# Designing a nanobody against the hydroxylase Bind_0236

The target is the Fe2OG dioxygenase domain of the PKHD-type hydroxylase Bind_0236 from Beijerinckia indica subsp. indica.

Target sequence: TIFPPLFNRYDVGMGFGTHVDTAVRRNLDGSLRIRTDVSATLFLAGPEDYDGGELTIEDTYGTHSVRLPAGDLIIYPADSLHFVSPVTRGSRIASFFWIQS

Starting nanobody, numbered sequentially along the chain: EVQLLESGGGLVQAGDSLRLSCAASGRTDRILTMGWFRQAPGKEREFVAAIFGYNDSTYYADSVKGRFTISRDNAKNTVYLQMNSLKPEDTAIYYCAALVNGGPFNLLYEDAYDYWGQGTQVTVSS

Predicted complex (target, then binder):
């Protein structure tokens, strides 16, 4: 299941602080937990259109910072710590959404 | 908790330089950004400069760009503001600030910052 995608634009100074995306919801009797399992970011601005604005993801093997080409998608576990560094030039435009397996 | 302690303020003449320091202590491992704001008498606190801790990217208000330089000593959790070519309009109380909270932010605005120092006075005479 894919939640409807959201869009954002980061102008100079804007970023997103360190967090995880996991949301845990319970059904009415508490027997089922519904989670956002996979986070996805679709890059809509190319890396030449902005500076900074790197998506940085921490996992067990290290830290990954990315600014992928427009049209590229990255997926990562929703419970990974991540942040978007503040933009220093231009505008970062991306779509993000969650995938429930 | 994070505590911030500014130092280095003083009285100087126009054209002089000063260097401000801001030492962070406490739970500094989650500081994402450190910055400087200033408040002149009768004015609102305004953004001066900020440095993003992950990659040392720097941000400056237009009024200080080219004259002020923000830098960081990673080993000491200390941020510096080198202020060159000072003008009387730079007279203000300078505040150090730290951003640690998750979620969206704009580092140019004071409401993004979670912890603040007590301020250090900089006075620039003609």
């Amino acid at each position: 299941t894919i939640f409807p995608p959201l869009f954002n634009r980061y102008d100079v100074g804007m970023g997103f602080g360190t967090h995880v995306d996991t949301a845990v919801r319970r059904n009415l009797d508490g027997s089922l937990r519904i989670r956002t399992d996979v986070s996805a970011t679709l890059f809509l601005a190319g890396p030449e259109d902005y500076d900074g604005g790197e998506l940085t993801i921490e996992d067990t093997y290290g830290t990954h910072s990315v600014r992928l080409p427009a049209g590229d998608l990255i997926i990562y576990p929703a419970d990974s710590l991540h942040f978007v560094s503040p933009v220093t030039r231009g505008s970062r435009i991306a779509s993000f959404f969650w995938i429930q397996s | 908790e994070v505590q911030l302690l500014e130092s280095g303020g003083g009285l100087v003449q126009a054209g002089d330089s000063l260097r401000l320091s801001c030492a962070a202590s406490g739970r500094t491992d989650r500081i994402l950004t450190m910055g400087w704001f200033r408040q002149a008498p009768g004015k609102e606190r305004e953004f001066v400069a900020a440095i993003f801790g992950y990659n040392d990217s720097t941000y400056y208000a237009d009024s200080v760009k080219g004259r002020f330089t923000i830098s960081r000593d990673n080993a000491k959790n200390t941020v510096y503001l080198q202020m060159n070519s000072l003008k009387p309009e730079d007279t203000a109380i300078y505040y150090c600030a730290a951003l640690v909270n998750g979620g969206p932010f704009n580092l140019l605005y004071e409401d993004a910052y979670d912890y603040w120092g007590q301020g250090t006075q900089v006075t620039v005479s003609s």

Every structure and binding outcome here comes from computation, with nothing measured in the laboratory.

## Trial 1

What does S57->P/Y59->H/N106->E do to the nanobody? In CDR2, S57 grazes target T88, while Y59 lies against target P86 and T88 and hydrogen-bonds to the P86 backbone. In CDR3, N106 rests on target M14.

Result: The variant scores far below the starting design in silico and has no reliable pose. Proline may strain CDR2, or histidine may cover less surface, but the causes cannot be separated.

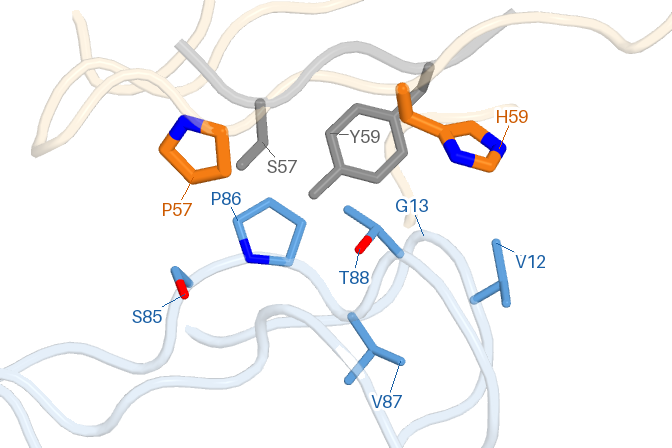
Y59->H and S57->P near target P86 and T88, with old side chains gray, new ones orange and target residues blue. Throughout, dashed lines are the polar contacts of just the one model drawn; the description keeps to bonds found in a majority of the models.

## Trial 2

How does P104->I/L108->I fare in CDR3? P104 sits against target F16, and L108 brushes target V12 and G13.

Result: A large predicted loss, with no dependable placement. Both positions stay hydrophobic, so the altered loop shape may be responsible.

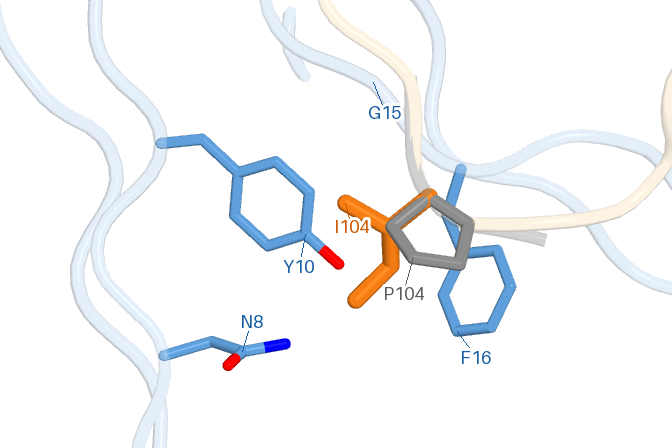
P104->I near target Y10 and F16.

## Trial 3

What about G103->Y/P104->D/F105->Y? G103 and F105 form backbone hydrogen bonds with target G17 and G15, respectively. P104 touches target F16, and the F105 ring covers target G15, F16, G17 and P86.

Result: This is a poorer predicted binder, and its pose is uncertain. One possibility is that position 103 needs glycine's small size and flexibility to pair with the target backbone.

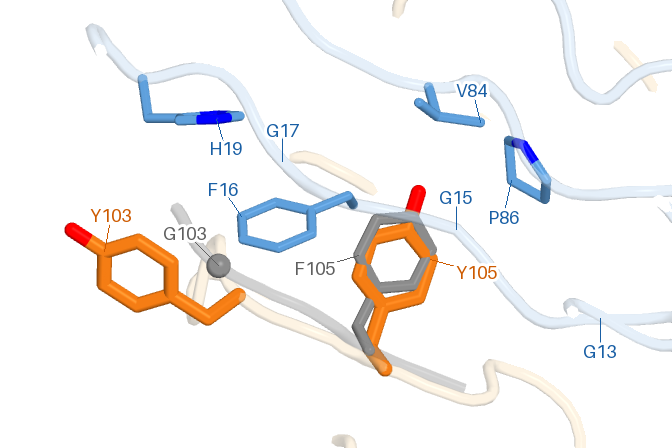
F105->Y and G103->Y near target G15, F16 and G17.

## Trial 4

What follows from G103->Y/P104->G/L108->T? The old residues supply the backbone bond to target G17, the contact with target F16 and a light touch on target V12 and G13.

Result: The design underperforms badly in silico, without a credible pose. Tyrosine at 103 is again a suspect, though glycine at 104 could also loosen the loop. The start remains the running best.

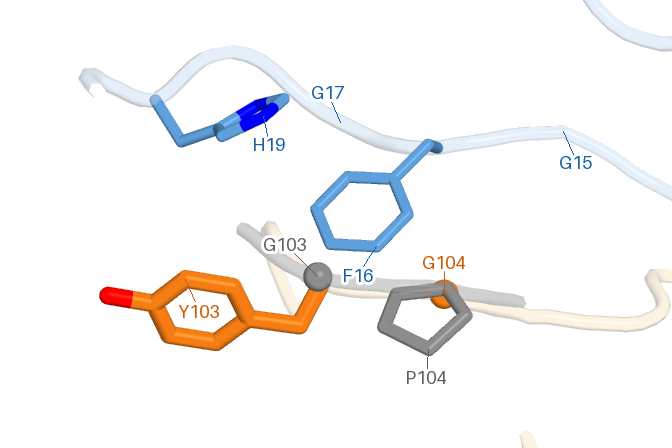
G103->Y and P104->G near target F16 and G17.

## Trial 5

How does CDR3 take the charges of G102->D/P104->E/Y109->K? G102 skims target G17 and T18, P104 meets target F16, and Y109 has no lasting target contact.

Result: A predicted gain makes this the running best. E104 keeps the F16 contact, lies against target Y10 and hydrogen-bonds to it. D102 only grazes target F16 through H19, and K109 makes no steady contact. Glutamate, whose carboxylate can accept a bond from a tyrosine hydroxyl, is the likeliest contributor, though it is not tested alone.

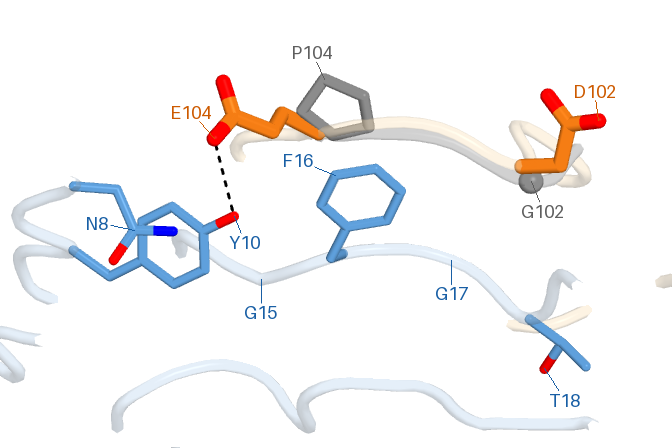
P104->E and G102->D near target Y10, F16 and G17.

## Trial 6

What happens with D102->G/E104->P/K109->G? D102 skims target F16 through H19, E104 engages target Y10 and F16, and K109 has no stable partner.

Result: The variant scores below the running best in silico. Proline keeps F16 but loses Y10, while contacts at 102 and 109 are unchanged. Binder Y54 gains a hydrogen bond to target T63, which apparently does not make up for losing Y10.

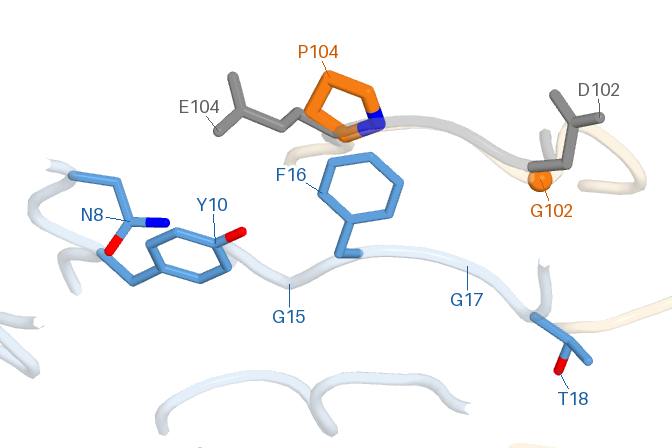
E104->P and D102->G near target Y10, F16 and G17.

## Trial 7

What comes of the larger side chains in N106->Q/L107->F/L108->F? N106 touches target M14. L107 bonds backbone to backbone with target G13 and contacts G13 and P86, while L108 now rests on target V12 and G13.

Result: The predicted loss is large. Q106 and F107 preserve their contacts, but F108 loses V12. Binder Y59 shifts to V12, giving up P86, T88 and its hydrogen bond. The added bulk may displace the neighboring CDR2.

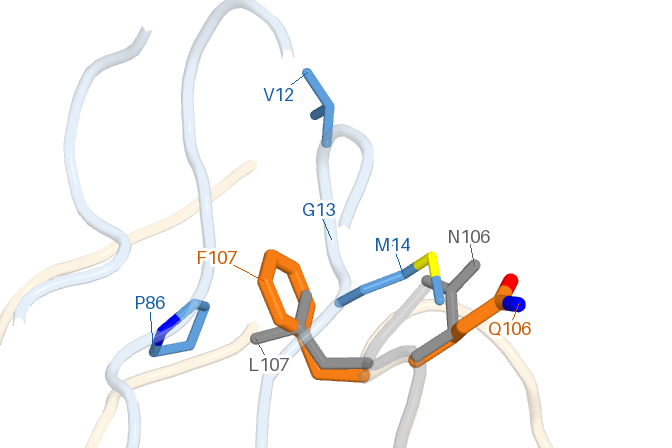
L107->F and N106->Q near target G13, M14 and P86.

## Trial 8

What is the effect of G103->A/E104->V/N106->V? G103 pairs with the backbone of target G17, E104 bonds to target Y10 and touches F16, and N106 meets target M14.

Result: It is a much poorer predicted binder, with no trustworthy pose. Valine's side chain cannot hydrogen-bond to Y10, and even alanine may restrict the backbone at 103.

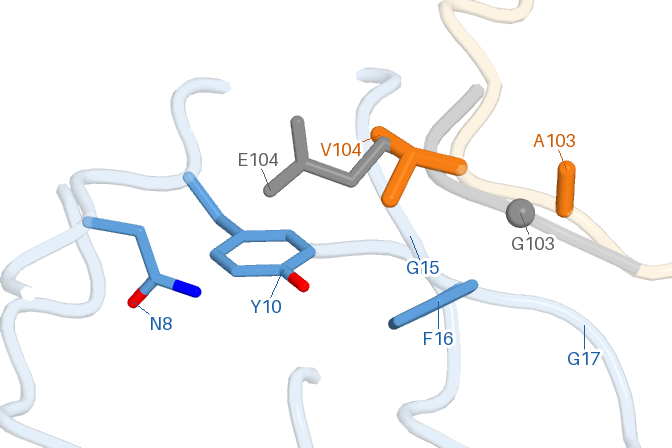
E104->V and G103->A near target Y10, F16 and G17.

## Trial 9

Where does N101->S/F105->Y/D114->N lead? N101 brushes target G17, F105 bonds to the target G15 backbone and covers G15 through G17 and P86, and D114 makes no regular contact.

Result: The design outperforms the running best in silico and takes its place. Y105 keeps the backbone bond and all its contacts except G17. S101 grazes G17 and T18, and N114 still has no steady partner. These small shifts do not explain the gain.

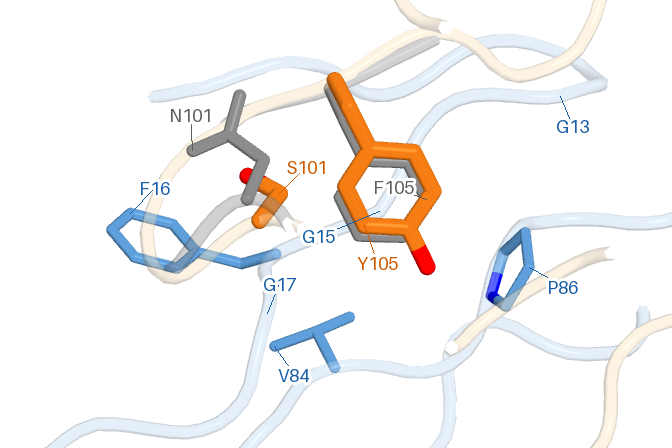
F105->Y and N101->S near target G15, F16, G17 and P86.

## Trial 10

Does S57->D/Y105->F matter? S57 skims target T88, while Y105 bonds to the target G15 backbone and touches G15, F16 and P86.

Result: Predicted binding is about level, so the running best stays. D57 settles against T88, and F105 regains G17. Unless the replacements offset each other, the hydroxyl at 105 contributes little.

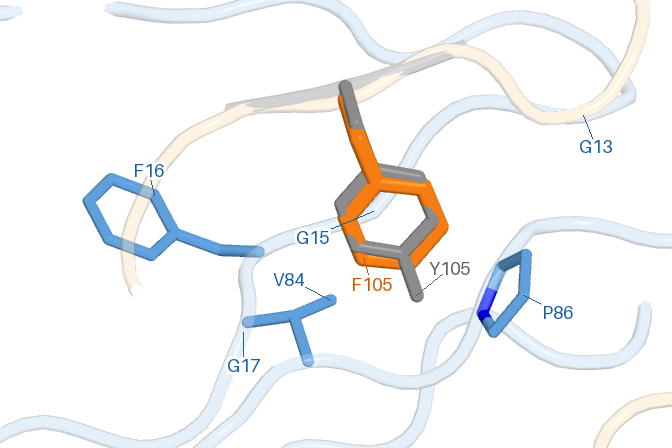
Y105->F near target G15, F16, G17 and P86.

## Trial 11

How does S57->K/Y105->H/N106->Y compare? S57 lightly meets target T88, Y105 lies over target G15, F16 and P86, and N106 contacts target M14.

Result: It falls far below the running best in silico and cannot be placed reliably. Histidine's smaller, more polar ring may suit this patch poorly, or tyrosine may crowd M14.

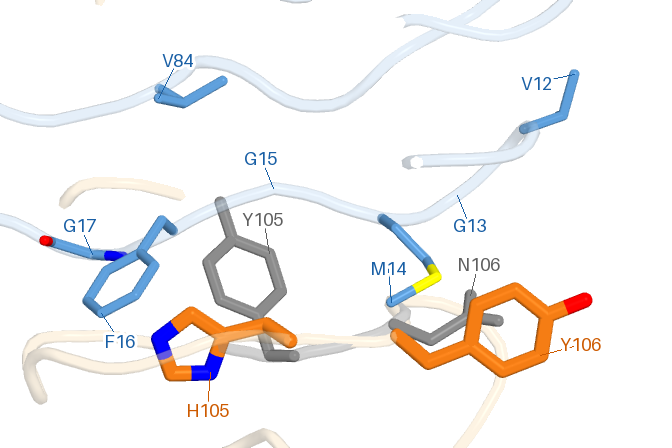
Y105->H and N106->Y near target M14, G15 and F16.

## Trial 12

What does Y54->F/S57->K change in CDR2? Y54 leans on target F83, and S57 grazes target T88.

Result: The prediction is essentially unchanged, and neither replacement is kept. Both contacts persist, and binder N106 adds one with target G13. The hydroxyl at 54 seems dispensable, and the tolerance of K57 points to 105 or 106 as the trouble in trial 11.

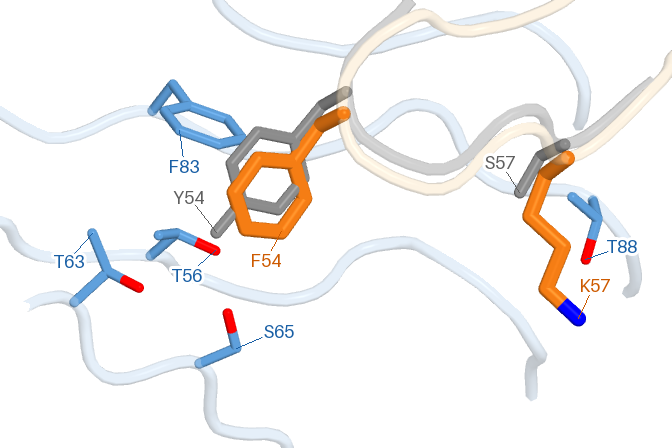
Y54->F and S57->K near target F83 and T88.

## Trial 13

What if a hydroxyl moves between rings, as in F52->Y/Y59->F? F52 touches target F83, S85 and P86. Y59 contacts target P86 and T88 and bonds to the P86 backbone.

Result: This is a better predicted binder and becomes the running best. Y52 keeps S85 and P86 but leaves F83. F59 gives up the hydrogen bond, retains P86 and T88, and adds target V12. A nonpolar ring may fit better between valine and proline, although either replacement could be responsible.

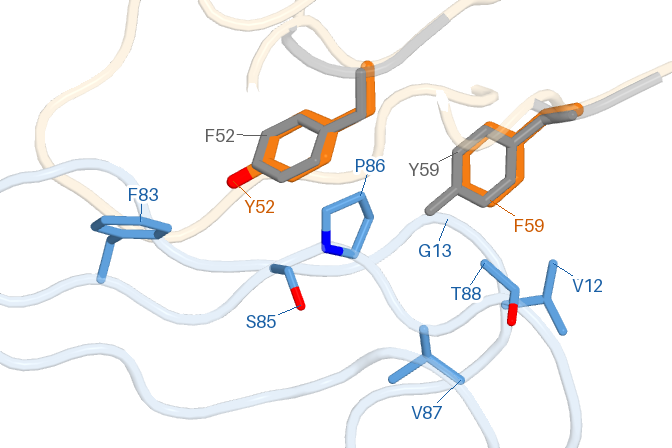
Y59->F and F52->Y near target V12, F83, S85 and P86.

## Trial 14

How does Y52->F/F59->Y/E104->D perform? Y52 rests on target S85 and P86, F59 on target V12, P86 and T88, and E104 on target Y10 and F16.

Result: A predicted loss. The F83 contact and P86 hydrogen bond return, and V12 is lost. Aspartate keeps glutamate's contacts, including the Y10 bond, so undoing the CDR2 pair is the more visible explanation.

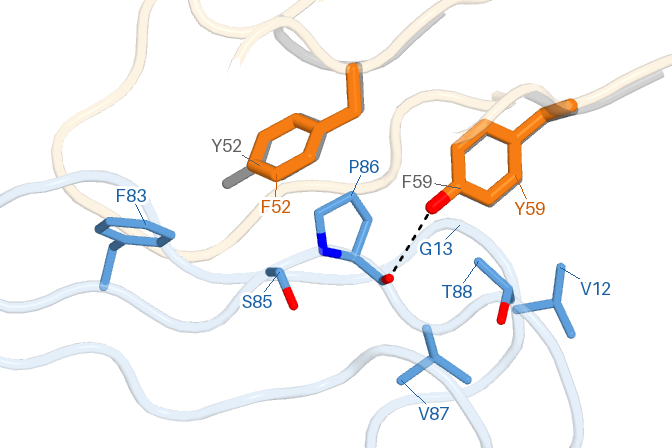
F59->Y and Y52->F near target V12, F83 and P86.

## Trial 15

What does D102->Y/Y105->L bring? D102 skims target F16 through H19. Y105 bonds to the target G15 backbone and, in this running best, lies against G15 and F16.

Result: The variant underperforms by a wide margin in silico. Both positions keep the same partners, so the contacts do not explain it. Leucine may cover the glycine-rich surface less well than a flat ring, or the charge at 102 may matter.

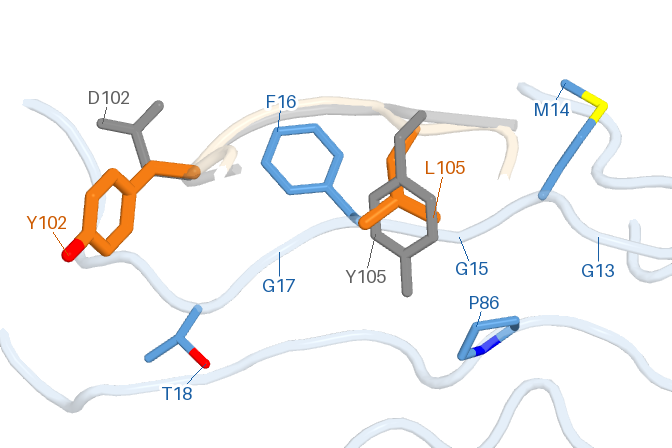
Y105->L and D102->Y near target G15, F16 and G17.

## Trial 16

What happens under Y54->M/E104->L/Y105->G? Y54 touches target F83, E104 bonds to target Y10 and meets F16, and Y105 covers target G15 and F16.

Result: A large predicted loss, with no convincing pose. Removing two aromatic rings and the Y10 bonding partner together probably strips away too much of the interface.

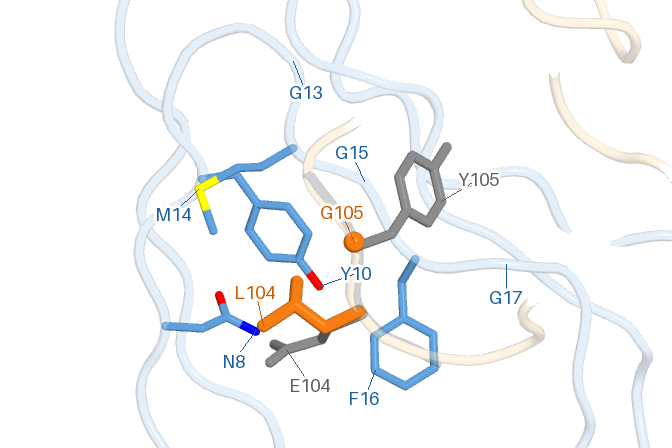
E104->L and Y105->G near target Y10, G15 and F16.

## Trial 17

How does G103->P/E104->Y/Y105->F turn out? G103 and Y105 pair with the backbones of target G17 and G15, and E104 engages target Y10 and F16.

Result: It scores far below the running best in silico. Proline, lacking an amide hydrogen, loses the G17 bond, which binder D102 takes over. Y104 touches target N8, Y10 and F16, but bonds to N8 and the R9 backbone instead of Y10. F105 adds P86. Since phenylalanine was tolerated there before, 103 and 104 are the likelier causes.

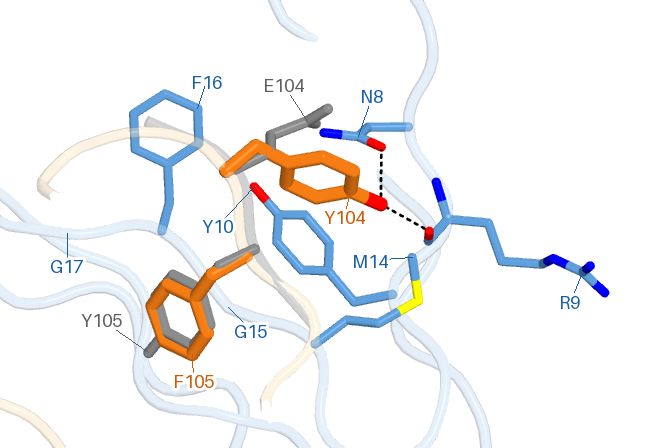
Y105->F and E104->Y near target N8, R9, Y10 and F16.

## Trial 18

What results from F59->W/E104->Y/L107->A? F59 contacts target V12, P86 and T88, and E104 bonds to target Y10. L107 touches target G13 and P86 and bonds to the G13 backbone.

Result: The design is a poorer predicted binder. W59 trades V12 for G13 and V87, bonding to the V87 backbone, and binder Y105 reaches P86. Y104 touches N8, Y10 and F16 without hydrogen bonds, while A107 keeps only its backbone bond. The new contacts seemingly cannot offset the lost Y10 bond and leucine packing.

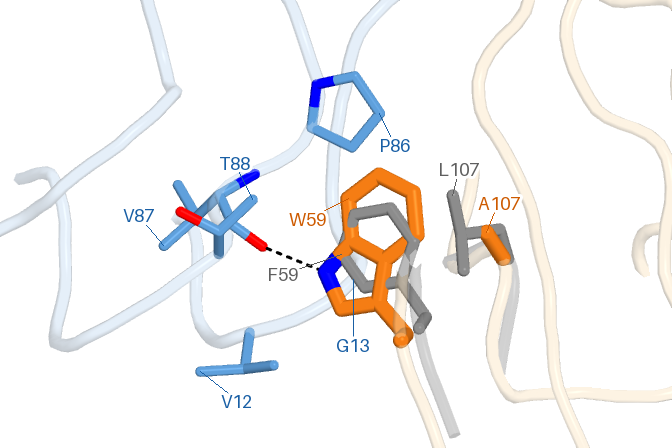
F59->W and L107->A near target G13, P86 and V87.

## Trial 19

What does Y52->S/S101->I/Y105->R do? Y52 lies against target S85 and P86, S101 brushes target G17 and T18, and Y105 covers target G15 and F16.

Result: The predicted loss is large. S52 only skims P86, I101 has no steady contact, and R105 retains just the G15 backbone bond. Binder L107 stops packing against G13, while binder Y54 reaches target G17 and P86 and bonds to the T18 backbone. Losing both rings probably lets the interface rearrange.

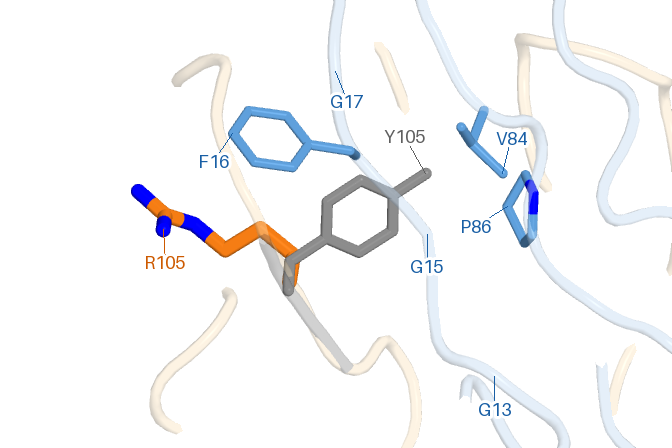
Y105->R near target G15, F16 and P86.

## What does this target want from a binder?

The overall best comes from trial 13 and carries F52->Y/Y59->F/N101->S/G102->D/P104->E/F105->Y/Y109->K/D114->N. It is a far better predicted binder than the start, with a confidently modelled interface.

Final nanobody: EVQLLESGGGLVQAGDSLRLSCAASGRTDRILTMGWFRQAPGKEREFVAAIYGYNDSTFYADSVKGRFTISRDNAKNTVYLQMNSLKPEDTAIYYCAALVSDGEYNLLKEDAYNYWGQGTQVTVSS

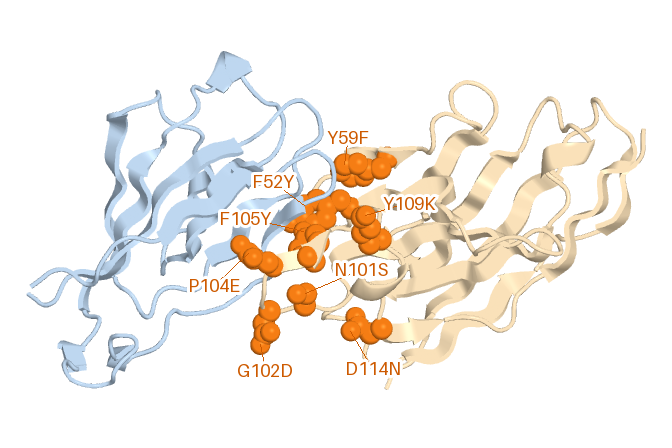
The whole final complex, with the target pale blue, the binder pale orange and side chains that differ from the start as orange spheres.

The predictions favor a CDR3 whose backbone pairs with three target glycines: binder 103 with G17, 105 with G15 and 107 with G13. They favor glycine at 103, glutamate at 104 to reach target Y10 and F16, and tyrosine or phenylalanine at 105 over target G15 and F16. Asparagine at 106 meets target M14, and leucines at 107 and 108 cover target V12, G13 and P86.

In CDR2 the predictions favor aromatic rings, with Y52 against target S85 and P86, tyrosine or phenylalanine at 54 against target F83, and F59 among target V12, P86 and T88. Position 57 appears to tolerate either charge.

The replacements to avoid are any side chain at 103, nonpolar residues at 104, residues other than those two aromatics at 105, and extra bulk across 106 to 108. Extra hydrogen bonds alone do not ensure a predicted gain. Because every trial combines replacements, these single-position preferences remain inferences.